# Designing a minibinder against hemerythrin

Our target is hemerythrin from Pseudomonadota.

Target sequence: MAHLIWTDQMSTGIAEQDEQHKILIELINRLNDAIQERKDAEILGTVLTELSNYAVHHFGYEEALMDRHGYADTAVHKLEHQTFIEWMAGIKRKLAEEEAAVSAQVINFLRMWVTGHIMKTDRRMGQELSKIAPE

Starting binder: SRREELRRMGRVNRDIFPPSPAFRLLLREILKRENGDPEAVEAEVAEIVRNPEAFVDFFVEYMEELLQ

Predicted starting complex, target first:
Amino acid sequence: MAHLIWTDQMSTGIAEQDEQHKILIELINRLNDAIQERKDAEILGTVLTELSNYAVHHFGYEEALMDRHGYADTAVHKLEHQTFIEWMAGIKRKLAEEEAAVSAQVINFLRMWVTGHIMKTDRRMGQELSKIAPE
Amino acid sequence: SRREELRRMGRVNRDIFPPSPAFRLLLREILKRENGDPEAVEAEVAEIVRNPEAFVDFFVEYMEELLQ
Repeated sequence: MAHLIWTDQMSTGIAEQDEQHKILIELINRLNDAIQERKDAEILGTVLTELSNYAVHHFGYEEALMDRHGYADTAVHKLEHQTFIEWMAGIKRKLAEEEAAVSAQVINFLRMWVTGHIMKTDRRMGQELSKIAPE
Repeated sequence: SRREELRRMGRVNRDIFPPSPAFRLLLREILKRENGDPEAVEAEVAEIVRNPEAFVDFFVEYMEELLQ
């Protein structure tokens, strides 16, 4: 499975958000490598926990920024975040029960979801916030 | 194909966790933006939540739009 690669097209226009997205991408790639290398459930669980914990931190940054600026789509954006977190919890539960549940299809979904969320939802946020809070 | 891959992902996601409270709210908000009839929105939400094939169809459309 190929790594997810940051490109400048993924930039939201908010530097801190972009840096956090790069970290999220690195963690997804670490999970991909652990799956490809057939690491045991303990190692996979550790990487999933690190990814989930960072996602919570990153979403918290975005949600605080949206709340502070009164962003119109805050509610839907937060629901996308919460849905992803609940999905991550489901993956971790399946790993604890059945190692086969963490598959190439799971990692490919993570890659595609994060890419789509950044390219569409987060970029819309960045564009709209620059209008509301000019330098 | 991308679409067949997305269908497979939708089935895996449906099996990993049943539709959650956050997912139901997200679904409602998305559908409201496309349909102004609240009753039709609630009927579609219920169908997607209860019917695995409806969930997968929605999942594919959601992901295709997100990836544009």

Every structure and every effect on binding we discuss is a computer prediction, with no laboratory measurement behind it.

## Trial 1

We begin with two binder mutations, A22Y and L66Y. In helix 2, A22 rests against target Q82; in helix 4, L66 meets target W113 and G116.

The pair is expected to make little difference, so the starting design remains the template, our best so far. Y22 adds target E86, while Y66 hydrogen-bonds to target E80 and trades W113 for K120. The binder's E65 loses its backbone hydrogen bond to K120, so gains and losses may cancel.

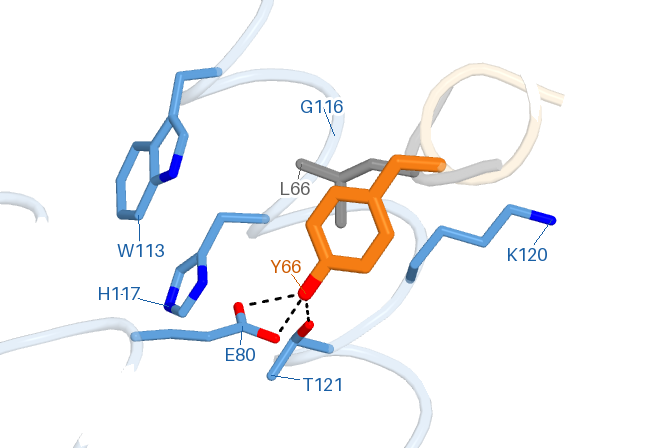
L66Y near target E80, W113, G116 and K120, with the old side chain gray, the new one orange and target residues blue. The close-ups each come from a single predicted structure, whose polar contacts are dashed; some don't hold up in repeat predictions, and the text doesn't count them.

## Trial 2

Next come D15E, A22G, F23L and L66F. On the target, D15 grazes K94, A22 meets Q82, F23 meets T83, and L66 lies against W113 and G116.

No real change is expected, and we keep the template. E15 has no lasting partner, the backbones of G22 and L23 hydrogen-bond to target T83, and F66 spreads across target E80, W113, G116 and H117. Position 66 apparently has room for a ring without needing one.

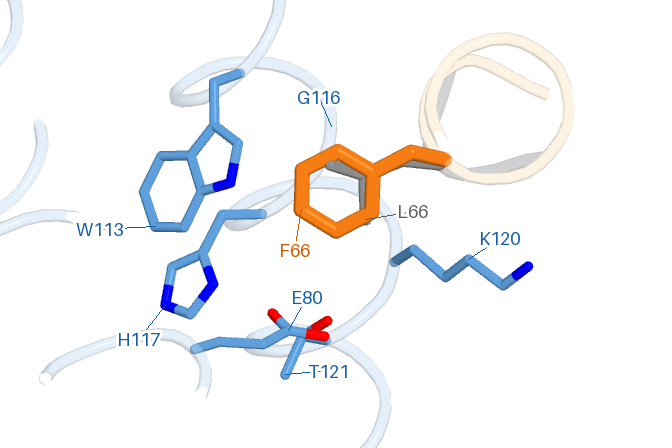
L66F beside target E80, W113, G116 and H117.

## Trial 3

Now consider I16A, Y62K, M63E and L66Y. In helix 1, I16 contacts target G90, I91, R93 and K94. In helix 4, Y62 brushes target E80 and W113, M63 covers F109, M112 and W113, and L66 meets W113 and G116.

This combination is expected to hurt. The binder cannot be placed reliably, so we have no new contacts to read. Plausibly, shrinking one hydrophobic side chain and putting charges beside a nonpolar patch removes too much support.

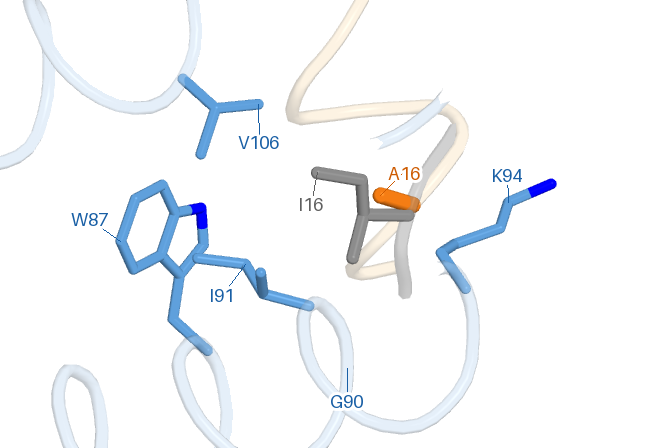
I16A laid onto the earlier design's pose, near target G90, I91 and K94.

## Trial 4

F23V and E29L both sit in helix 2, where F23 touches target T83 and E29 touches target V76.

Together they are expected to hurt. Yet V23 still meets T83, and L29 reaches target A75, V76 and L79. The contacts do not explain this one: touching more of the target need not improve a design.

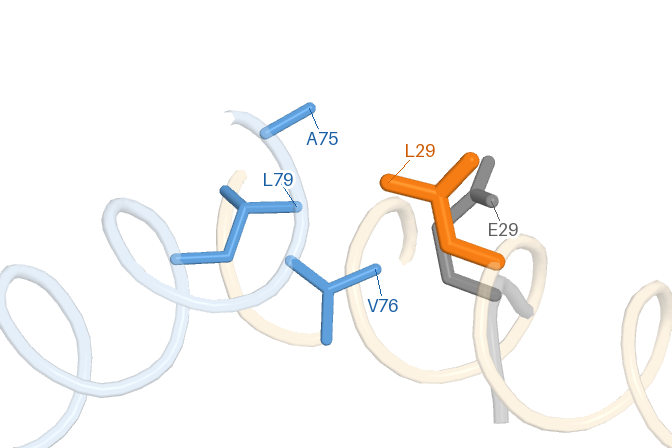
E29L with target A75, V76 and L79.

## Trial 5

Here is a single mutation, M63P. The methionine extends from helix 4 onto target F109, M112 and W113.

Proline is expected to hurt. P63 holds no consistent contact, the binder shifts, and its F59 leaves target F109. Proline has little reach and lacks the backbone NH that a helix uses for hydrogen bonding, so it probably costs both packing and helix stability.

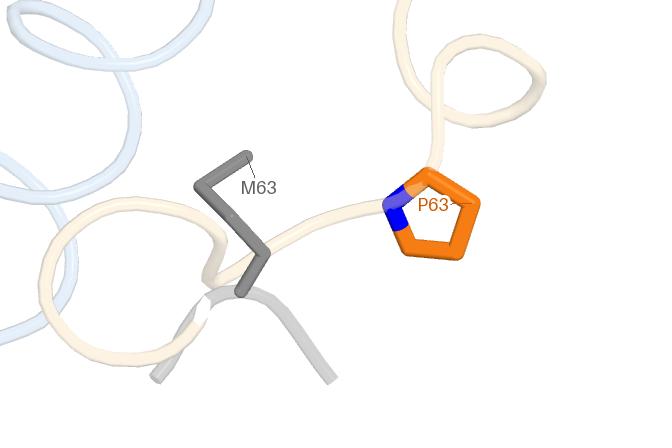
M63P, with the old binder laid onto the new pose.

## Trial 6

Take R2F, F58W and E65Q. R2, early in helix 1, leans on target M112. In helix 4, F58 has no regular target partner, and the backbone of E65 hydrogen-bonds to target K120.

These mutations are expected to help, and all three enter the template. The contacts offer no explanation: F2 keeps M112, Q65 keeps K120, and W58 still lacks a partner. Phenylalanine may suit a nonpolar methionine better than arginine does, but we cannot credit any one mutation.

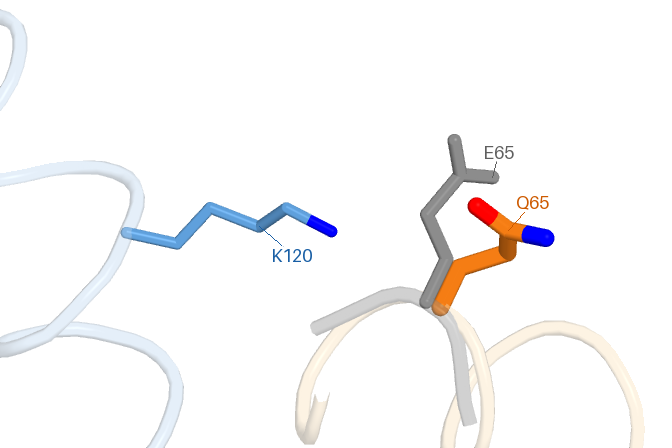
E65Q next to target K120.

## Trial 7

On that template we make R8K, Y62I and L66V. R8, in helix 1, skims target Q105. Y62 now packs against and hydrogen-bonds to target W113, and L66 covers W113 and G116.

The set is expected to hurt badly. K8 behaves like the arginine, but I62 disengages and V66 retains only G116. The binder's N13 also loses its hydrogen bond to target W87. The likely problem is that short, beta-branched side chains, which also fit helices less well, no longer reach W113.

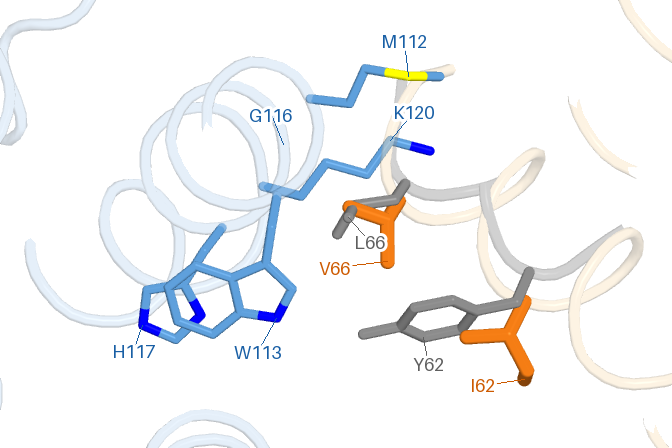
L66V and Y62I around target M112, W113, G116 and H117.

## Trial 8

What about E5K, A22T and F23L? E5, in helix 1, hydrogen-bonds to target Q105, A22 meets target Q82, and F23 lightly touches target T83 and E86.

The expected effect is neutral, so none is kept. K5 gives up its hydrogen bond, while T22 forms one with E86 and packs more widely; L23 only grazes T83. One polar contact may simply replace another.

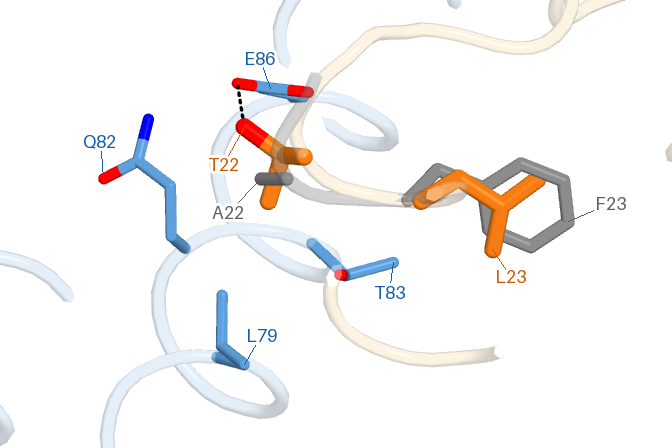
A22T and F23L facing target Q82, T83 and E86.

## Trial 9

We turn to L6F, N13E, S20D and A22V. L6 brushes target M112. N13, also in helix 1, lies on target F109 and hydrogen-bonds to W87 and the Q105 backbone. The loop residue S20 hydrogen-bonds to target E86, and A22 meets Q82.

This group is expected to hurt. F6 and D20 find no stable partners, E13 turns to target S103 and V106, and V22 adds target T83 and E86. The new acids are plausible causes, since E86 would repel D20 and an aromatic patch is a poor home for E13.

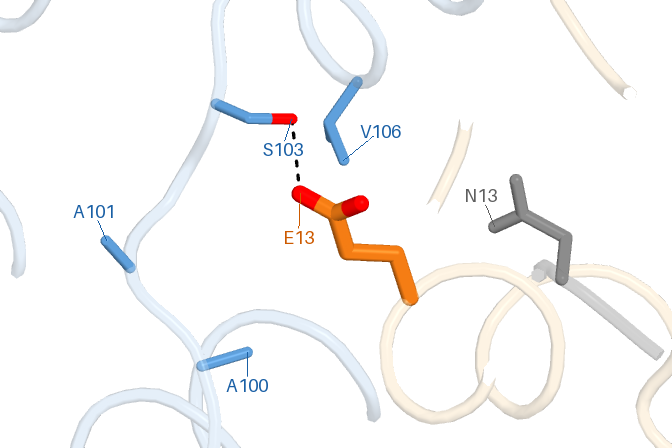
N13E near target S103 and V106, with the old binder laid onto the new pose.

## Trial 10

Now we try N13L alone. Recall that the asparagine touches target F109 and hydrogen-bonds to target W87 and Q105.

Leucine is expected to help, and it joins the template. L13 keeps F109 without those hydrogen bonds, while binder F17 gains target I91 and binder F23 gains W87. Here the credit is clear, and the likely reason is that this aromatic neighborhood prefers a nonpolar side chain to a buried polar one.

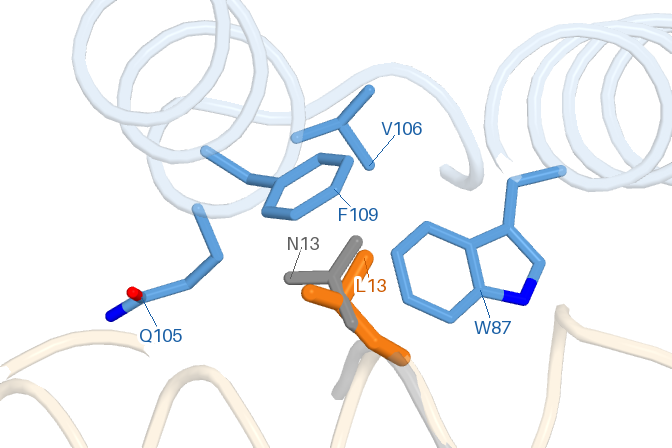
N13L among target W87, Q105, V106 and F109.

## Trial 11

Next are A22H, M63Y and L67F. A22 contacts target Q82 and T83, M63 covers target F109 and M112, and L67, late in helix 4, also meets M112.

They are expected neither to help nor to hurt, and the template stands. H22 hydrogen-bonds to target E86, Y63 keeps the methionine's partners, and F67 adds target T115. Binder F2 and F17 lose packing, which may offset the gains. Position 63 seems to tolerate another large, mostly nonpolar residue.

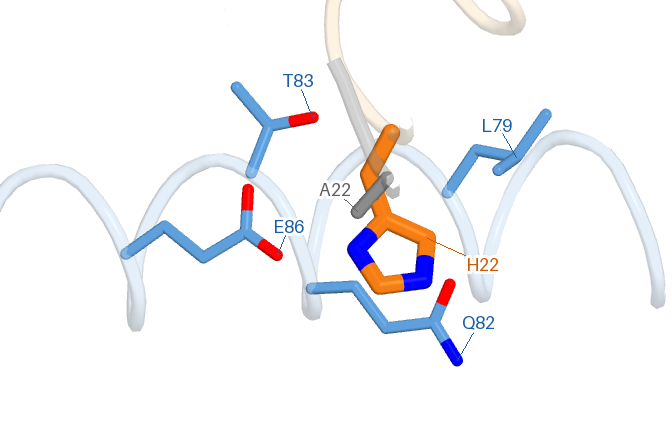
A22H alongside target L79, Q82 and E86.

## Trial 12

N35T changes a binder loop residue that has no persistent contact with the target.

It is expected to leave binding much the same, and we do not keep it. T35 likewise stays off the interface, which probably explains the result. Binder W58 and Y62 pick up target W87, without evident benefit.

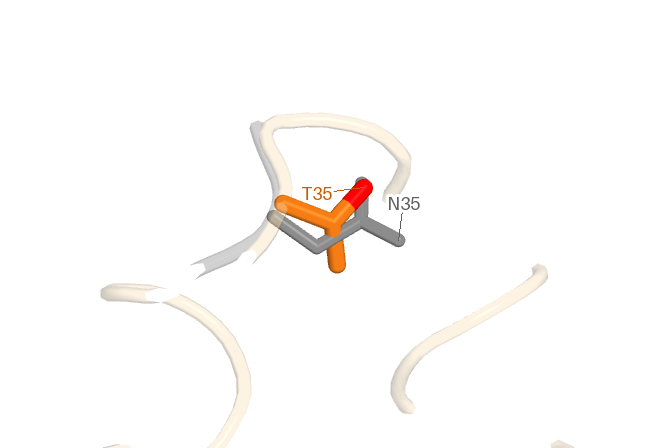
N35T in the binder.

## Trial 13

Consider A22G with L66A. A22 touches target Q82 and bonds through its backbone to T83; L66 sits on target W113 and G116.

These are expected to hurt. G22 makes backbone hydrogen bonds to target T83 and E86, but A66 loses W113 and only skims G116 and K120. Since A22G appeared in a neutral trial, suspicion falls on the smaller residue at 66, echoing the valine result.

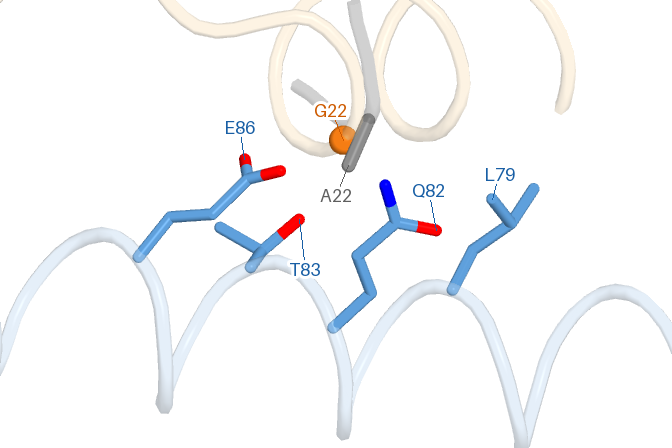
A22G opposite target Q82, T83 and E86.

## Trial 14

Here we combine F2V, M9S, A22H and W58I. On the target, F2 meets M112, M9 of helix 1 spans N108, F109 and M112, A22 contacts Q82 and T83, and W58 grazes W87.

The combination is expected to hurt. V2 and I58 fall out of contact, and S9 exchanges its packing for a hydrogen bond to the target's Q105 backbone. H22 repeats its contacts from a neutral trial, so lost hydrophobic bulk at the other positions is the likelier cause.

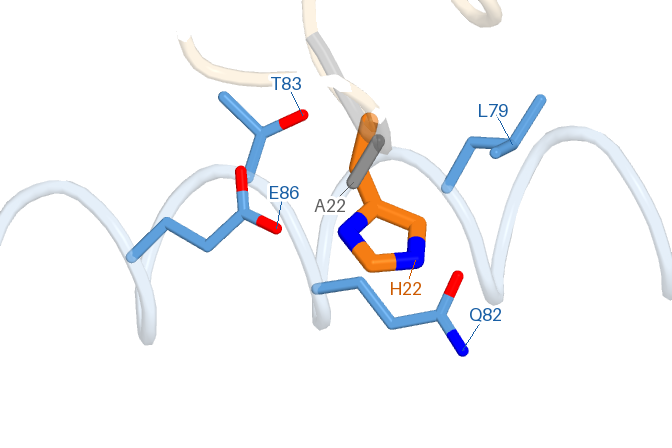
A22H with target L79, Q82, T83 and E86.

## Trial 15

Now F17A and L26F. From its loop, F17 touches target W87, I91 and F109; in helix 2, L26 touches target L79, E80 and T83.

The pair is expected to help, and both go into the template. A17 retains only W87, whereas F26 keeps its partners and adds target V76. Binder L13 and W58 now settle against W87. Perhaps removing one ring lets neighbors close in while the other ring extends helix 2's packing, though we cannot separate the effects.

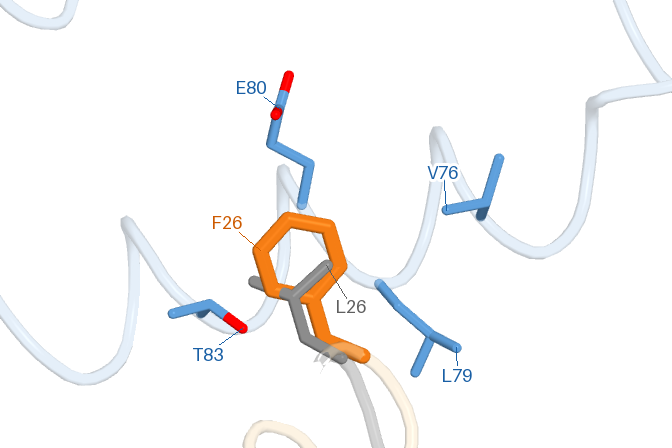
L26F against target V76, L79, E80 and T83.

## Trial 16

E5Q and D15P both lie in helix 1, where E5 now just brushes target N108 and D15 brushes target K94.

Little change is expected, and the template stays. Q5 makes only glancing contacts, and P15 makes no lasting ones. Proline may be tolerated here because, unlike position 63, this site contributes little packing and lies near the helix's end.

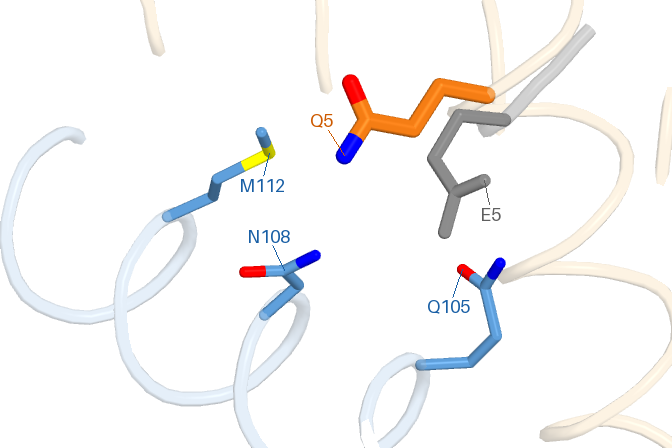
E5Q near target Q105, N108 and M112.

## Trial 17

We move to R8A and L25R. R8 lightly touches target Q105, and L25, in helix 2, rests on target L79.

This pair is expected to be neutral and is not adopted. A8 still skims Q105, and R25 still rests on L79, presumably using the nonpolar stem of its side chain.

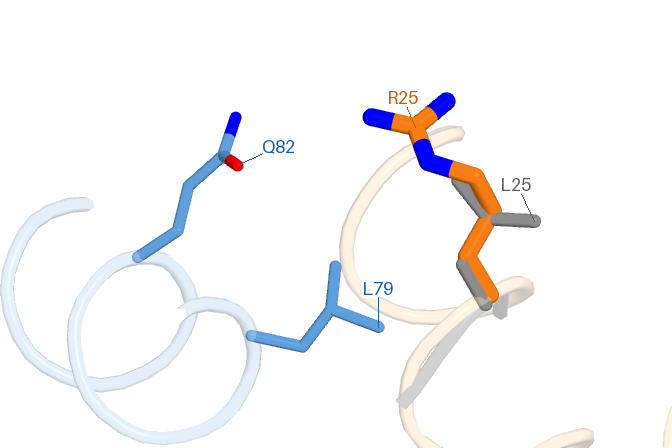
L25R beside target L79 and Q82.

## Trial 18

Take M9I, F23L, L25R and E29A. On the target, M9 covers N108, F109 and M112, F23 grazes T83 and W87, L25 meets L79, and E29 meets V76.

Together they are expected to help, and all are kept. I9 holds the methionine's partners and adds target Q105, L23 settles on T83, and R25 and A29 touch only lightly. Because F23L and L25R appeared in neutral trials, a better fit at position 9 is a reasonable guess, but E29A or the combination could also be responsible.

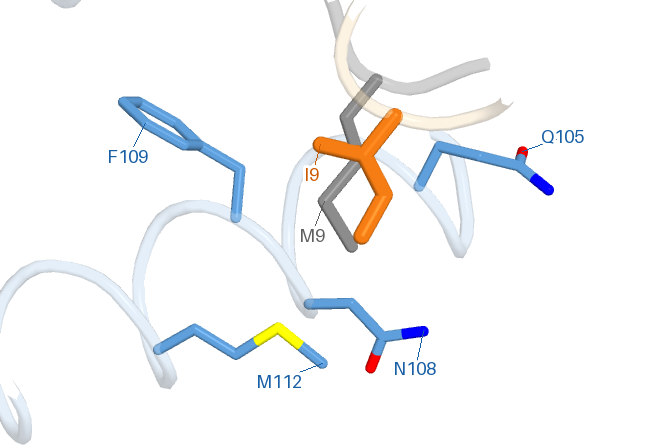
M9I among target Q105, N108, F109 and M112.

## What this target wants

The design from trial 18 is our overall best, predicted to be far better than the start and to form a confidently modelled interface. It carries R2F, M9I, N13L, F17A, F23L, L25R, L26F, E29A, F58W and E65Q.

Final binder: SFREELRRIGRVLRDIAPPSPALRRFLRAILKRENGDPEAVEAEVAEIVRNPEAFVDWFVEYMEQLLQ

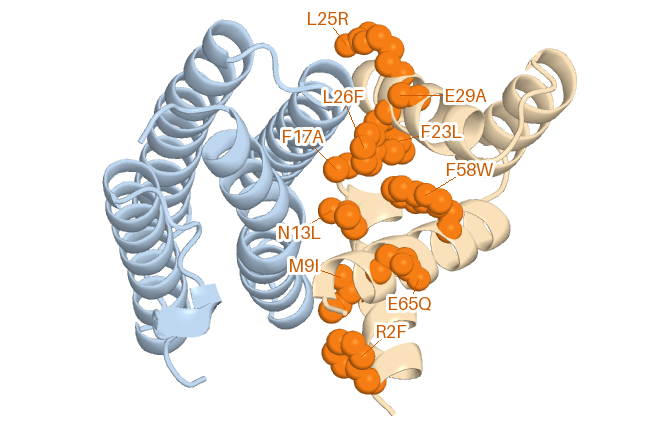
The final complex, with the target pale blue, the binder pale orange and side chains that differ from the start as orange spheres.

So what do the predictions favor? Above all, they favor nonpolar cover for target W87, F109, M112 and W113. Binder helix 1 supplies F2, I9 and L13, with I16 reaching target I91 and K94; leucine at 13 is the one gain shown in isolation. Helix 4 supplies aromatic W58, F59 and Y62, followed by M63, L66 and L67. Positions 63 and 66 appear to need a sizeable hydrophobic side chain, and both accept rings.

In helix 2, they favor F26 against target L79 and E80, paired with a small residue at loop position 17. Polar links complete the modelled interface: binder S20 to target E86, R33 to D73, Y62 to E80 and W113, and the Q65 backbone to K120. Binder positions 8, 15, 22 and 35 look permissive.

The predictions argue against proline at 63. With less certainty, because the mutations came in groups, they also suggest avoiding charges at 13, 62 and 63, an acid at 20, and much smaller side chains at 9, 16, 62 and 66.